# Side-chain preferences at an antibody interface with a glyoxalase-family protein

An aspartate stood out on the target's surface, offering a negative charge from a helix, with an arginine and several histidines nearby. The target was an alphaproteobacterial member of the glyoxalase/bleomycin resistance protein/dioxygenase superfamily, and the binder was an antibody Fv.

Target sequence: MAPAAGYPTLRVARPANDLAALHRFYCDGAGFSELTSFDHNGYQGLILGIPEAKWHLELLREEGVRAPRCNSDEHLLVLYMPEDQLWQTAIDRMQHHGYKPVRSHNPYWDDVGMTFEDPEGYRIVFQRRAWTL

Starting antibody: VH: QVQLVESGGGVVQPGRSLRLSCAASGFTFSSYDMHWVRQAPGKGLEWVALITPGGVIKYYSDSVKGRFTISRDNSKNTLYLQLKSLRPDDTAVYYCVGGIRRNTNELYAHWGQGTLVTVSS VL: DIQMTQSPSSLSASIGDRVTITCRASRHISNFLNWYQHKPGRAPKLLIYEASNLQAGVPSRFSGSGSGTDFTFTISSLQPEDFATYYCQQGSSSPYAFGGGTKVDIK

This is the structural model for those sequences.
């Protein structure tokens, strides 16, 4: 996926221990696709996201290394989803797969959004509004 | 034309091992979830194992967990199943299956003709 | 694990009959339910995905419906080539369990 003219592609990279559990959370639950993956030189990686989006999430497991659980409830991935039906479908899918929303640290995110915590303590917010400057 | 061709089945004694192979052609093998599904004589279809496109994530049914190992070689378009500590109730036709995830639904789009594994004394 | 209960386990039908098969999931699976046809000596074949979508090349006499836990598969007018065993399979989460199957015999 090449970036648009003059705009970079965003990667969010995070350490991971249990790639199978995270694959369920982000792919089955959040609806991300496995864009690619790799397993070489003691590193296993999942590259997850939405095809054609200008962002993706990397989950990286290093052999022999225990990744720490996320140490802050304020580390967020936020997806702005202005379409009510798309937002509702995402929430229903998360809960259908057994993931329950958590109360956000900043209550701003609870007003028109829902927050979920992955198995390793990182959080995603589905925010029901458009983002504009 | 999509083809999945299994090989490596045979008759073995309990406690022995076998390695099944599946040669894939006619589709982009590296973009598919790959599965093994088996059918014991007179029984229904049973899902056995899954490996994701990059080979990083593997899932197993409880009946084979710890004894079977799924793997793939995307450079050779080949899926494998290593069967260890075989039991008589592992006797089945083993199908190589190409799966796709459509709107988070996993479906079995491509099937091989199967290879028979018989485990008997 | 999600268990799939399929009924009936077998049925007999004549050419031209309407055939209905049901599948029940042990928990809510939205529309993540697929249907397959399996004839002896052949590979299984996908007929319907996401509960109601007809796979390309599959005749329109096959249909599916349902959501949540209760799903129905229908052959509107049974043809000679439709005598087979039919399976539902949940696509929600591993293990991606099959129903027990329904054998459709001529009579």
């Amino acid at each position: 996926m090449a970036p648009a003219a003059g705009y970079p592609t965003l990667r969010v990279a995070r350490p991971a221990n249990d790639l199978a559990a995270l694959h369920r959370f982000y792919c089955d639950g959040a609806g991300f696709s496995e864009l690619t993956s790799f397993d070489h030189n003691g590193y296993q990686g999942l590259i997850l996201g939405i095809p054609e989006a200008k962002w993706h999430l990397e989950l990286l497991r290093e052999e022999g290394v225990r990744a720490p659980r996320c140490n802050s409830d304020e580390h967020l991935l936020v997806l702005y989803m202005p379409e009510d039906q798309l937002w509702q479908t995402a929430i229903d899918r998360m809960q259908h797969h057994g993931y329950k929303p958590v109360r956000s640290h900043n209550p701003y995110w609870d007003d028109v959004g829902m927050t979920f915590e992955d198995p390793e303590g990182y959080r995603i917010v589905f925010q029901r509004r458009a983002w504009t400057l | 034309q999509v083809q999945l061709v299994e090989s490596g089945g045979g008759v073995v004694q309990p406690g022995r091992s076998l390695r099944l192979s599946c040669a894939a052609s006619g589709f982009t093998f590296s973009s598919y979830d790959m599965h093994w599904v088996r059918q014991a004589p007179g029984k229904g279809l049973e899902w056995v194992a899954l490996i994701t496109p990059g080979g990083v994530i593997k899932y197993y049914s409880d009946s084979v967990k710890g004894r079977f190992t799924i793997s793939r070689d995307n450079s050779k378009n080949t899926l494998y199943l290593q069967l260890k500590s075989l039991r008589p109730d592992d006797t089945a036709v083993y199908y190589c299956v190409g799966g796709i995830r459509r709107n988070t639904n996993e479906l079995y789009a491509h099937w091989g003709q199967g290879t028979l594994v018989t485990v008997s004394s | 694990d999600i268990q799939m209960t399929q009924s009936p386990s077998s049925l007999s039908a004549s050419i031209g009959d309407r055939v209905t098969i049901t599948c029940r999931a042990s928990r809510h699976i939205s529309n993540f339910l697929n249907w397959y046809q399996h004839k002896p000596g052949r590979a299984p074949k996908l007929l319907i995905y996401e509960a109601s979508n007809l796979q390309a090349g599959v005749p329109s006499r096959f249909s599916g419906s349902g959501s949540g836990t209760d799903f129905t598969f229908t052959i509107s007018s049974l043809q000679p080539e439709d005598f087979a065993t039919y399976y539902c399979q949940q696509g929600s989460s591993s293990p991606y369990a099959f129903g027990g199957g329904t054998k459709v015999d001529i009579k």

Antibody residues are labelled heavy or light and numbered sequentially along each chain; unlabelled residues belong to the target. Initially, the aspartate, D28, formed a salt bridge with heavy R101. Heavy CDR-H2 lay across the same helix and the adjacent strands, while the light chain met H96 and H97. Every effect described here rests on a model's assessment of the interface, so structures and outcomes alike were computed, not measured.

## Heavy CDR-H2 against the helix and strands

The first mutant combined heavy I57S with light F32L. The isoleucine had packed against L19, A20, H23 and L46, whereas the phenylalanine only grazed H97. The pair was strongly disfavored by the calculation, and the starting design remained the running best. No reliable pose emerged. Serine probably left a largely nonpolar patch uncovered, although the light-chain edit may have contributed.

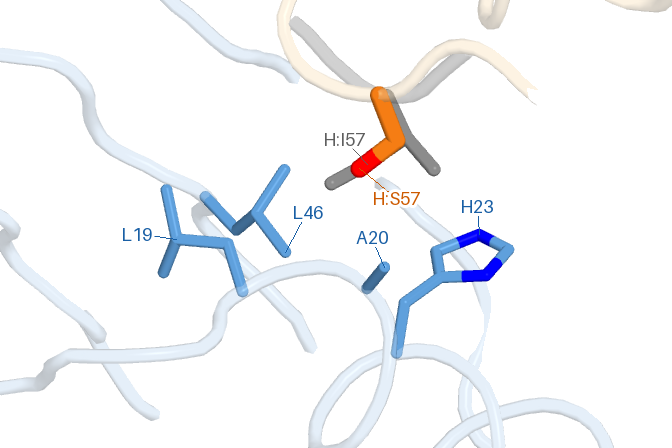
Heavy I57S is overlaid on the earlier pose near L19, A20, H23 and L46, with the old side chain gray, the new one orange and target residues blue. Dashes in these pictures mark polar contacts in a single prediction; the discussion ignores those that don't recur across predictions.

Heavy Y59M was paired with light F32D. The tyrosine had hydrogen-bonded to the A20 backbone and rested against R24, while light F32 lay at the edge of H97. This mutant was predicted to diminish binding sharply and could not be placed with confidence. Methionine lacks both the ring and the hydroxyl, a plausible cost that could not be separated from that of the new aspartate.

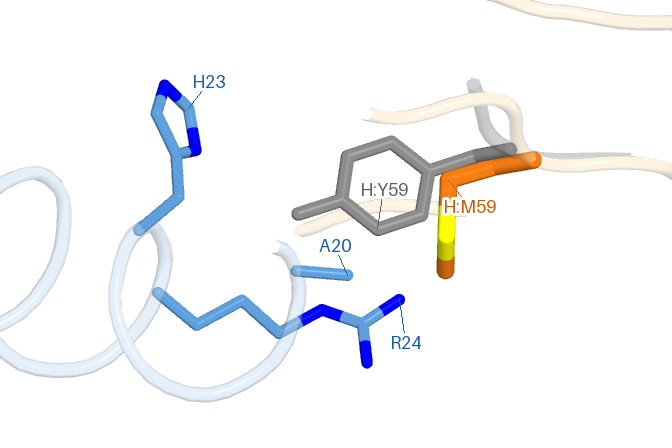
Heavy Y59M is superimposed on the earlier pose beside A20, H23 and R24.

The same tyrosine, beside A20 and R24, and the same phenylalanine were next changed by heavy Y59W and light F32Y. The calculation disfavored this mutant, again leaving its pose uncertain. Retaining aromatic rings may have softened the loss, but tryptophan perhaps could not reproduce the tyrosine's hydrogen bond.

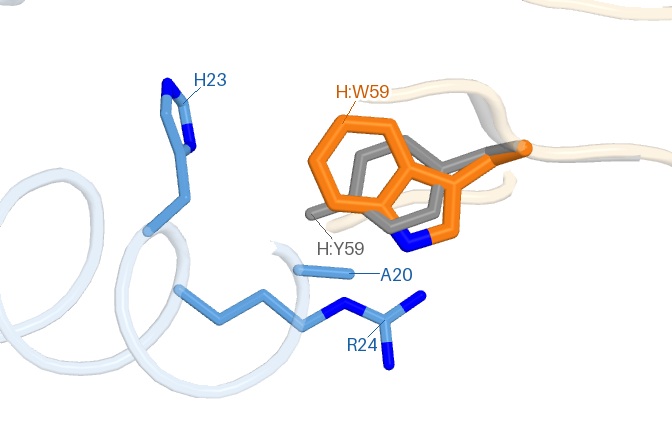
Heavy Y59W is shown with A20, H23 and R24.

Heavy V56L altered a valine lying on Q44 and L46, and light S30N a serine that brushed H96. Together they were predicted to boost binding and became the running best. Leucine kept the valine's partners and reached L19 and S37, while heavy T52 gained a hydrogen bond to E34. Asparagine merely skirted D92, R93 and H96, making the leucine's broader packing the likelier, though unisolated, cause.

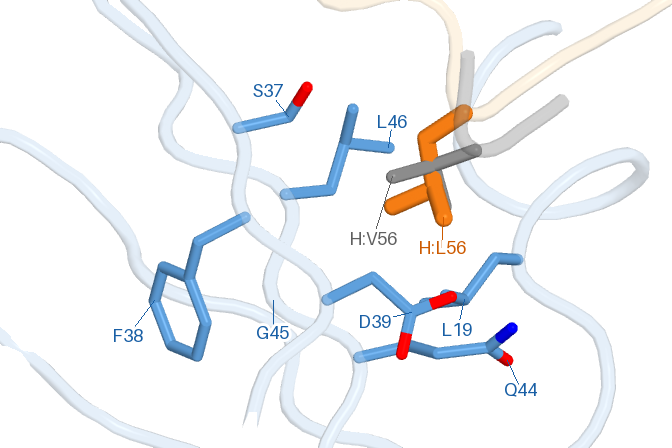
Heavy V56L appears among target residues including L19, S37, Q44 and L46.

The next mutant carried heavy P53K and heavy I57V. The proline had scarcely reached E34; the isoleucine had covered L19, A20, H23 and L46. The calculation favored the pair, and both edits were kept. Lysine lay against E34 and hydrogen-bonded to its backbone, valine retained all but L46, and heavy Y59 gained packing on A20. The added contacts may have outweighed the small loss of nonpolar surface.

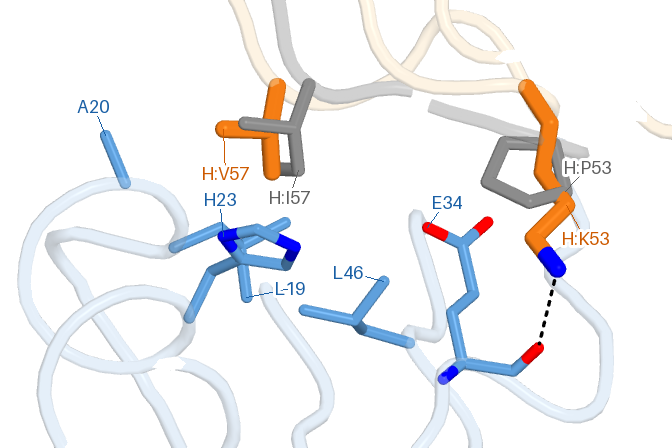
Heavy I57V and heavy P53K are shown with L19, A20, H23, E34 and L46.

Heavy L56I, made alone, replaced a leucine that now contacted S37, Q44 and G45. Predicted binding was essentially unchanged, and leucine stayed. Isoleucine settled against D39, Q44 and L46, suggesting that the strands could accommodate either shape of a similarly sized hydrophobic group.

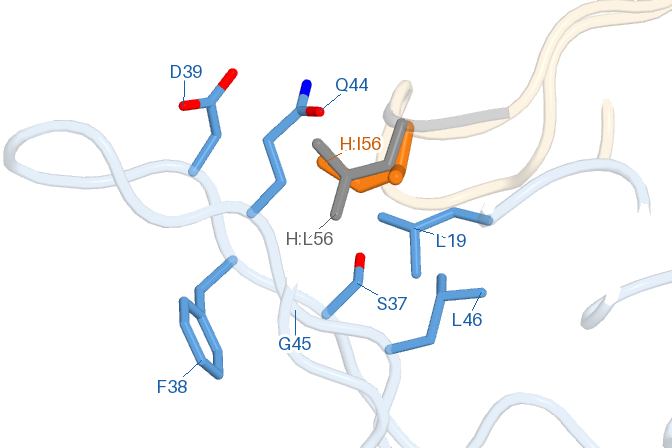
Heavy L56I is drawn against residues including S37, D39, Q44, G45 and L46.

Heavy L56T changed the same leucine over S37, Q44 and G45. It was predicted to diminish binding greatly, and no dependable pose was found. Since isoleucine is also beta-branched, threonine's smaller size and polar hydroxyl were more likely responsible than its branching.

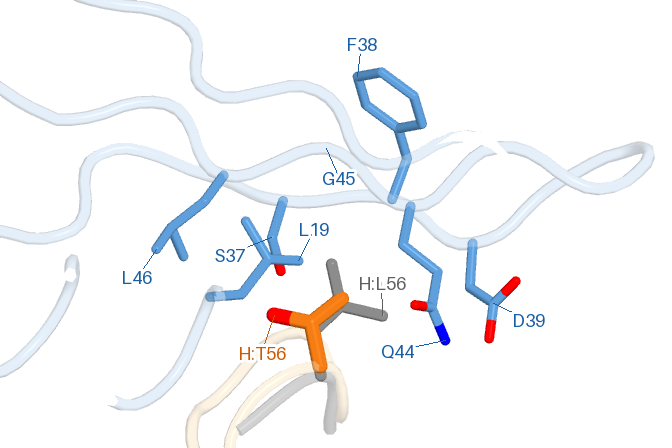
Heavy L56T is shown near L19, S37, Q44, G45 and L46.

## The light-chain loops and heavy CDR-H3

Light R27P and light S92K came together. The arginine had lightly touched H96 and H97, and the serine had hydrogen-bonded to H97 through both backbone and side chain. The mutant was heavily disfavored by the calculation. Proline met H96, while lysine lay on R93 and H96 and made a backbone hydrogen bond to R93. Other contacts appeared, but light H28 lost its hold on H96 and heavy Y59 its packing on A20. The rearranged network apparently compensated poorly for the original.

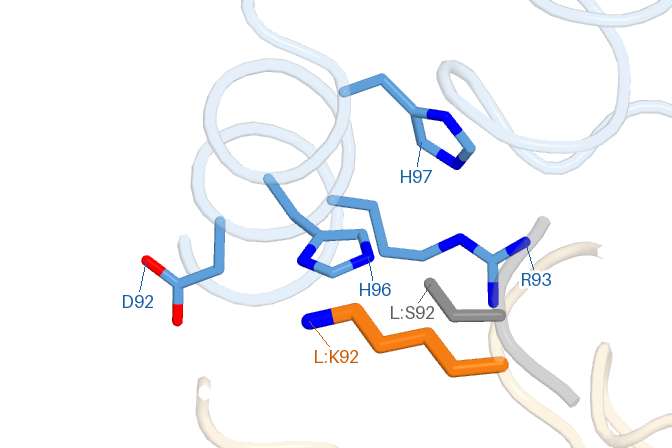
Light S92K appears with D92, R93, H96 and H97.

Heavy Y108F removed a hydroxyl from a CDR-H3 residue with no persistent target contact. The edit was predicted to boost binding and entered the running best. Phenylalanine made no persistent contact either, so the contacts did not explain the gain.

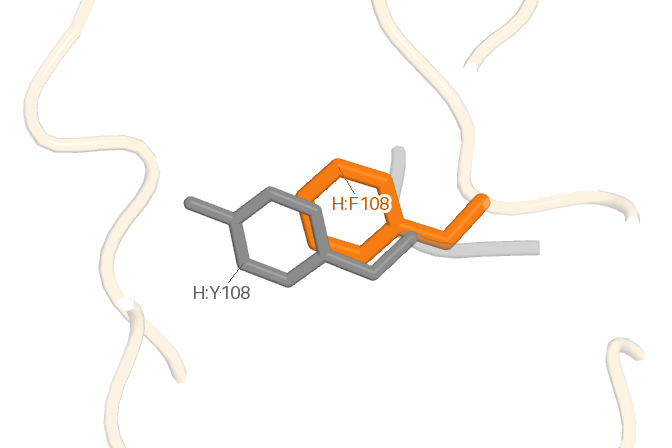
Heavy Y108F is shown with no target residue close enough to draw.

Heavy R101K changed the salt-bridge partner of D28, and light S93R a serine on the fringes of R24, D28 and H97. This combination was disfavored by the calculation. Lysine preserved the bridge. The new arginine contacted R24 and H97 and hydrogen-bonded to the H97 backbone, but brought its positive charge close to that of R24. Repulsion was a plausible cause, although lysine may also have been a poorer partner for D28.

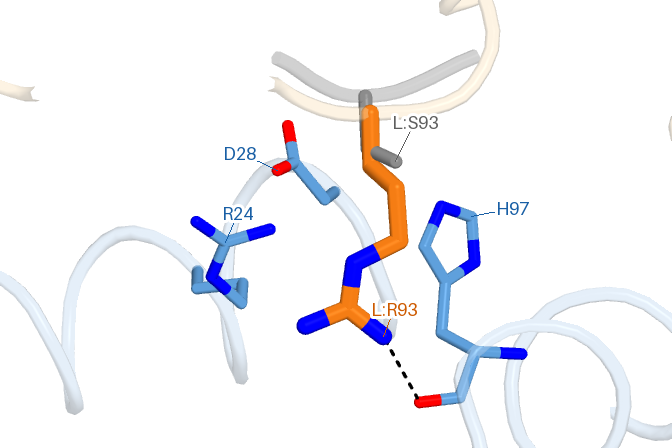
Light S93R is drawn beside R24, D28 and H97.

## The heavy-chain periphery

Heavy D33E in CDR-H1 and heavy K58I in CDR-H2 replaced residues that had no consistent contact with the target. The mutant was favored by the calculation and became the running best. Glutamate approached the like-charged E34, and isoleucine still made no steady contact. Heavy Y59 gained packing on H23, while heavy L56 lost it on L46. These mixed changes offered no clear explanation, and neither edit could be credited alone.

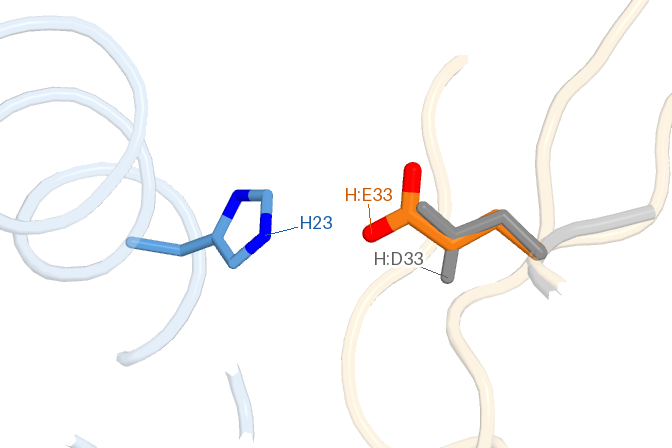
Heavy D33E is shown with H23.

## Light CDR-L3 around R24 and D28

Heavy R101S was combined with light S94I. The arginine had paired with D28, and the serine had hydrogen-bonded to R24 through its backbone and hydroxyl. The edits were predicted to diminish binding severely, leaving no trustworthy pose. Removing both the charge and the hydroxyl probably undermined the polar attachment to this helix.

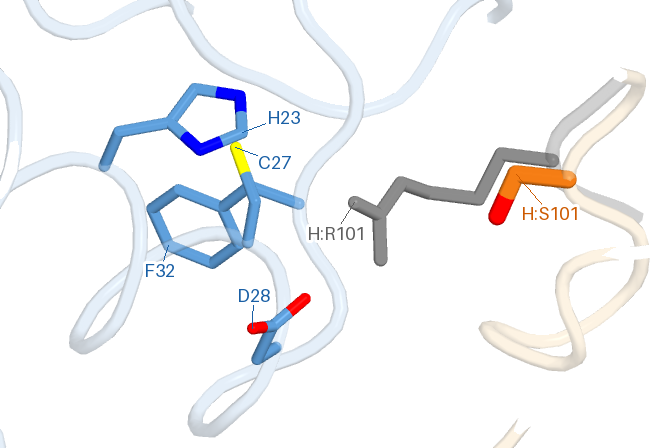
Heavy R101S appears with H23, C27, D28 and F32 of the target.

Light S94Y changed that serine partner of R24 on its own. The calculation strongly disfavored it. Tyrosine maintained hydrogen bonding to R24 and added packing, but heavy Y59 lost its hydrogen bond to H23 and its packing on H23 and R24. The larger ring seemed to gain its place at the heavy chain's expense.

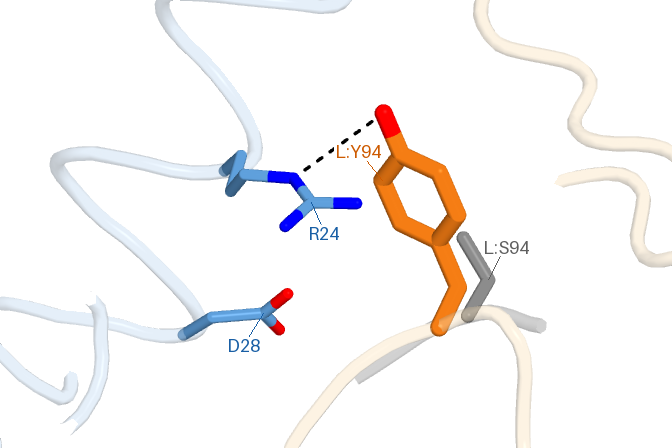
Light S94Y is shown beside R24 and D28.

Light S93Y replaced the neighboring serine, which had only glancing contact with R24, D28 and H97. This mutant was predicted to diminish binding markedly. The ring lay on D28, H96 and H97. Although contacts formed elsewhere, heavy T104 left D28 and R93 for G31, and heavy L56 lost G45. As perhaps with arginine earlier, bulk here appeared to disturb the surrounding fit.

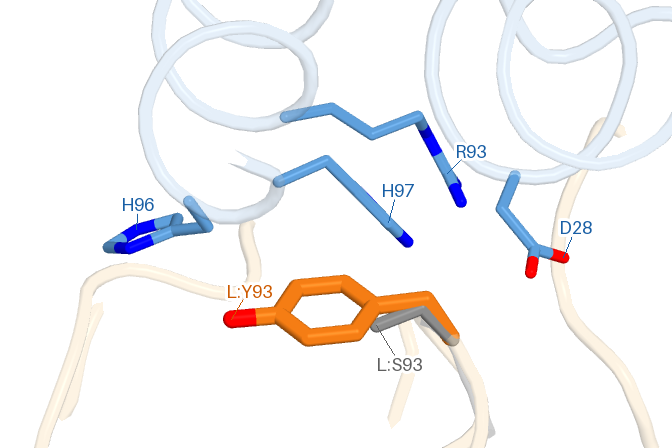
Light S93Y is drawn with D28, R93, H96 and H97, the old binder overlaid on the new pose.

## Contacts along the helices

Light N30D altered the CDR-L1 asparagine introduced earlier, which sat loosely beside R93 and H96. The edit was predicted to boost binding and was carried forward. Aspartate formed a hydrogen bond to H96. Its carboxylate probably supplied a better acceptor without added bulk, and the nearby positive charge of R93 may have helped.

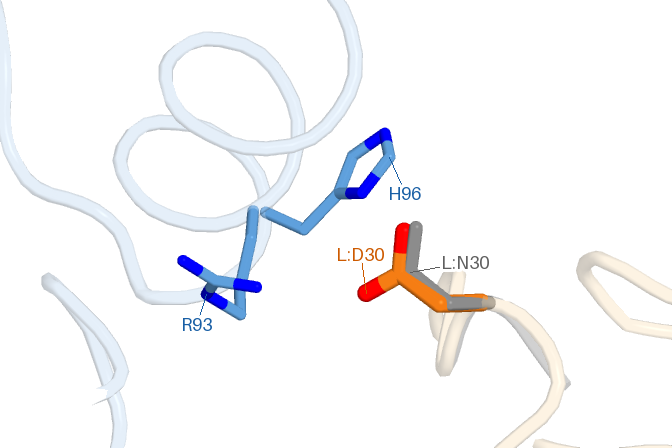
Light N30D appears beside R93 and H96.

Heavy V57F enlarged the valine resting on L19, A20 and H23. It was strongly disfavored by the calculation, which gave no credible pose. A patch that had accepted isoleucine and valine probably lacked room for an aromatic ring.

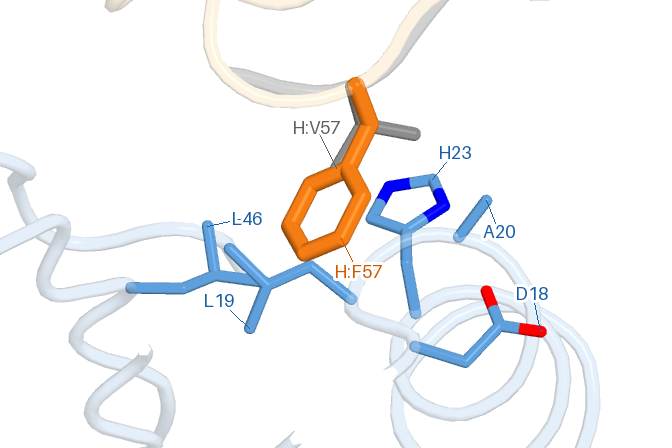
Heavy V57F is overlaid on the earlier pose near L19, A20, H23 and L46.

Light S94V replaced the serine whose backbone and hydroxyl engaged R24. The edit was predicted to diminish binding substantially. Valine made only marginal contact with R24 and D28, and the hydrogen bonds disappeared. Alongside the isoleucine and tyrosine mutants, this suggested a need for both small size and hydrogen-bonding capacity.

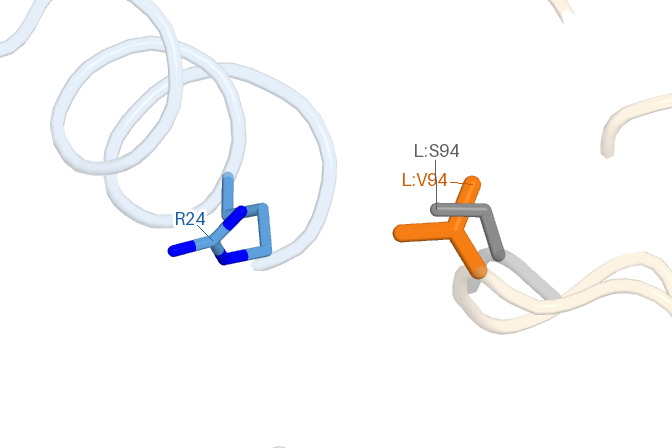
Light S94V is shown with R24.

## The whole interface

The overall best design carried heavy D33E, P53K, V56L, I57V, K58I and Y108F, together with light S30D, reached by way of asparagine. The calculation favored it strongly over the start, and its interface was predicted with confidence.

Final antibody: VH: QVQLVESGGGVVQPGRSLRLSCAASGFTFSSYEMHWVRQAPGKGLEWVALITKGGLVIYYSDSVKGRFTISRDNSKNTLYLQLKSLRPDDTAVYYCVGGIRRNTNELFAHWGQGTLVTVSS VL: DIQMTQSPSSLSASIGDRVTITCRASRHIDNFLNWYQHKPGRAPKLLIYEASNLQAGVPSRFSGSGSGTDFTFTISSLQPEDFATYYCQQGSSSPYAFGGGTKVDIK

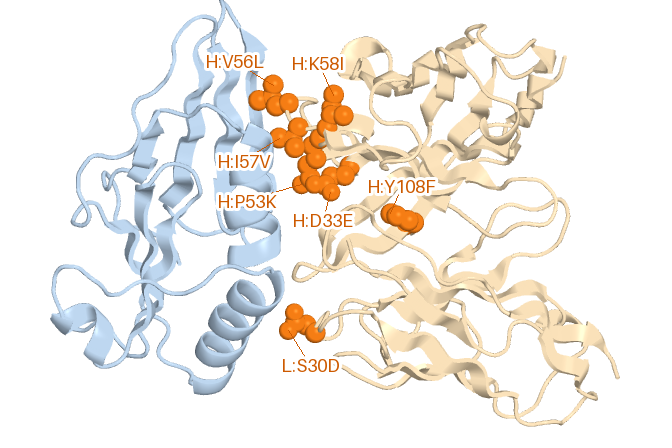
The final complex is shown with the target pale blue, the binder pale orange and the side chains that differ from the start as orange spheres.

On the heavy chain, the predictions favored aliphatic side chains of matched size: leucine or isoleucine at heavy 56 over the strands, and valine or isoleucine at heavy 57 against L19, A20 and H23. Tyrosine at heavy 59 supplied packing and hydrogen bonds along the helix, and arginine at heavy 101 paired with D28, although neither was edited alone. Lysine at heavy 53, beside E34, was favored as part of a pair, and phenylalanine at heavy 108 for reasons the contacts did not reveal.

On the light chain, the predictions favored small polar residues: aspartate at light 30 joining light H28 on H96, and serines at light 92 to 94 facing H97 and R24. They argued against small polar groups at heavy 56 and probably heavy 57, an aromatic ring at heavy 57, bulky or nonpolar replacements for the CDR-L3 serines, and possibly added positive charge near R24. Larger side chains that made new contacts while displacing established ones were repeatedly disfavored in this loop.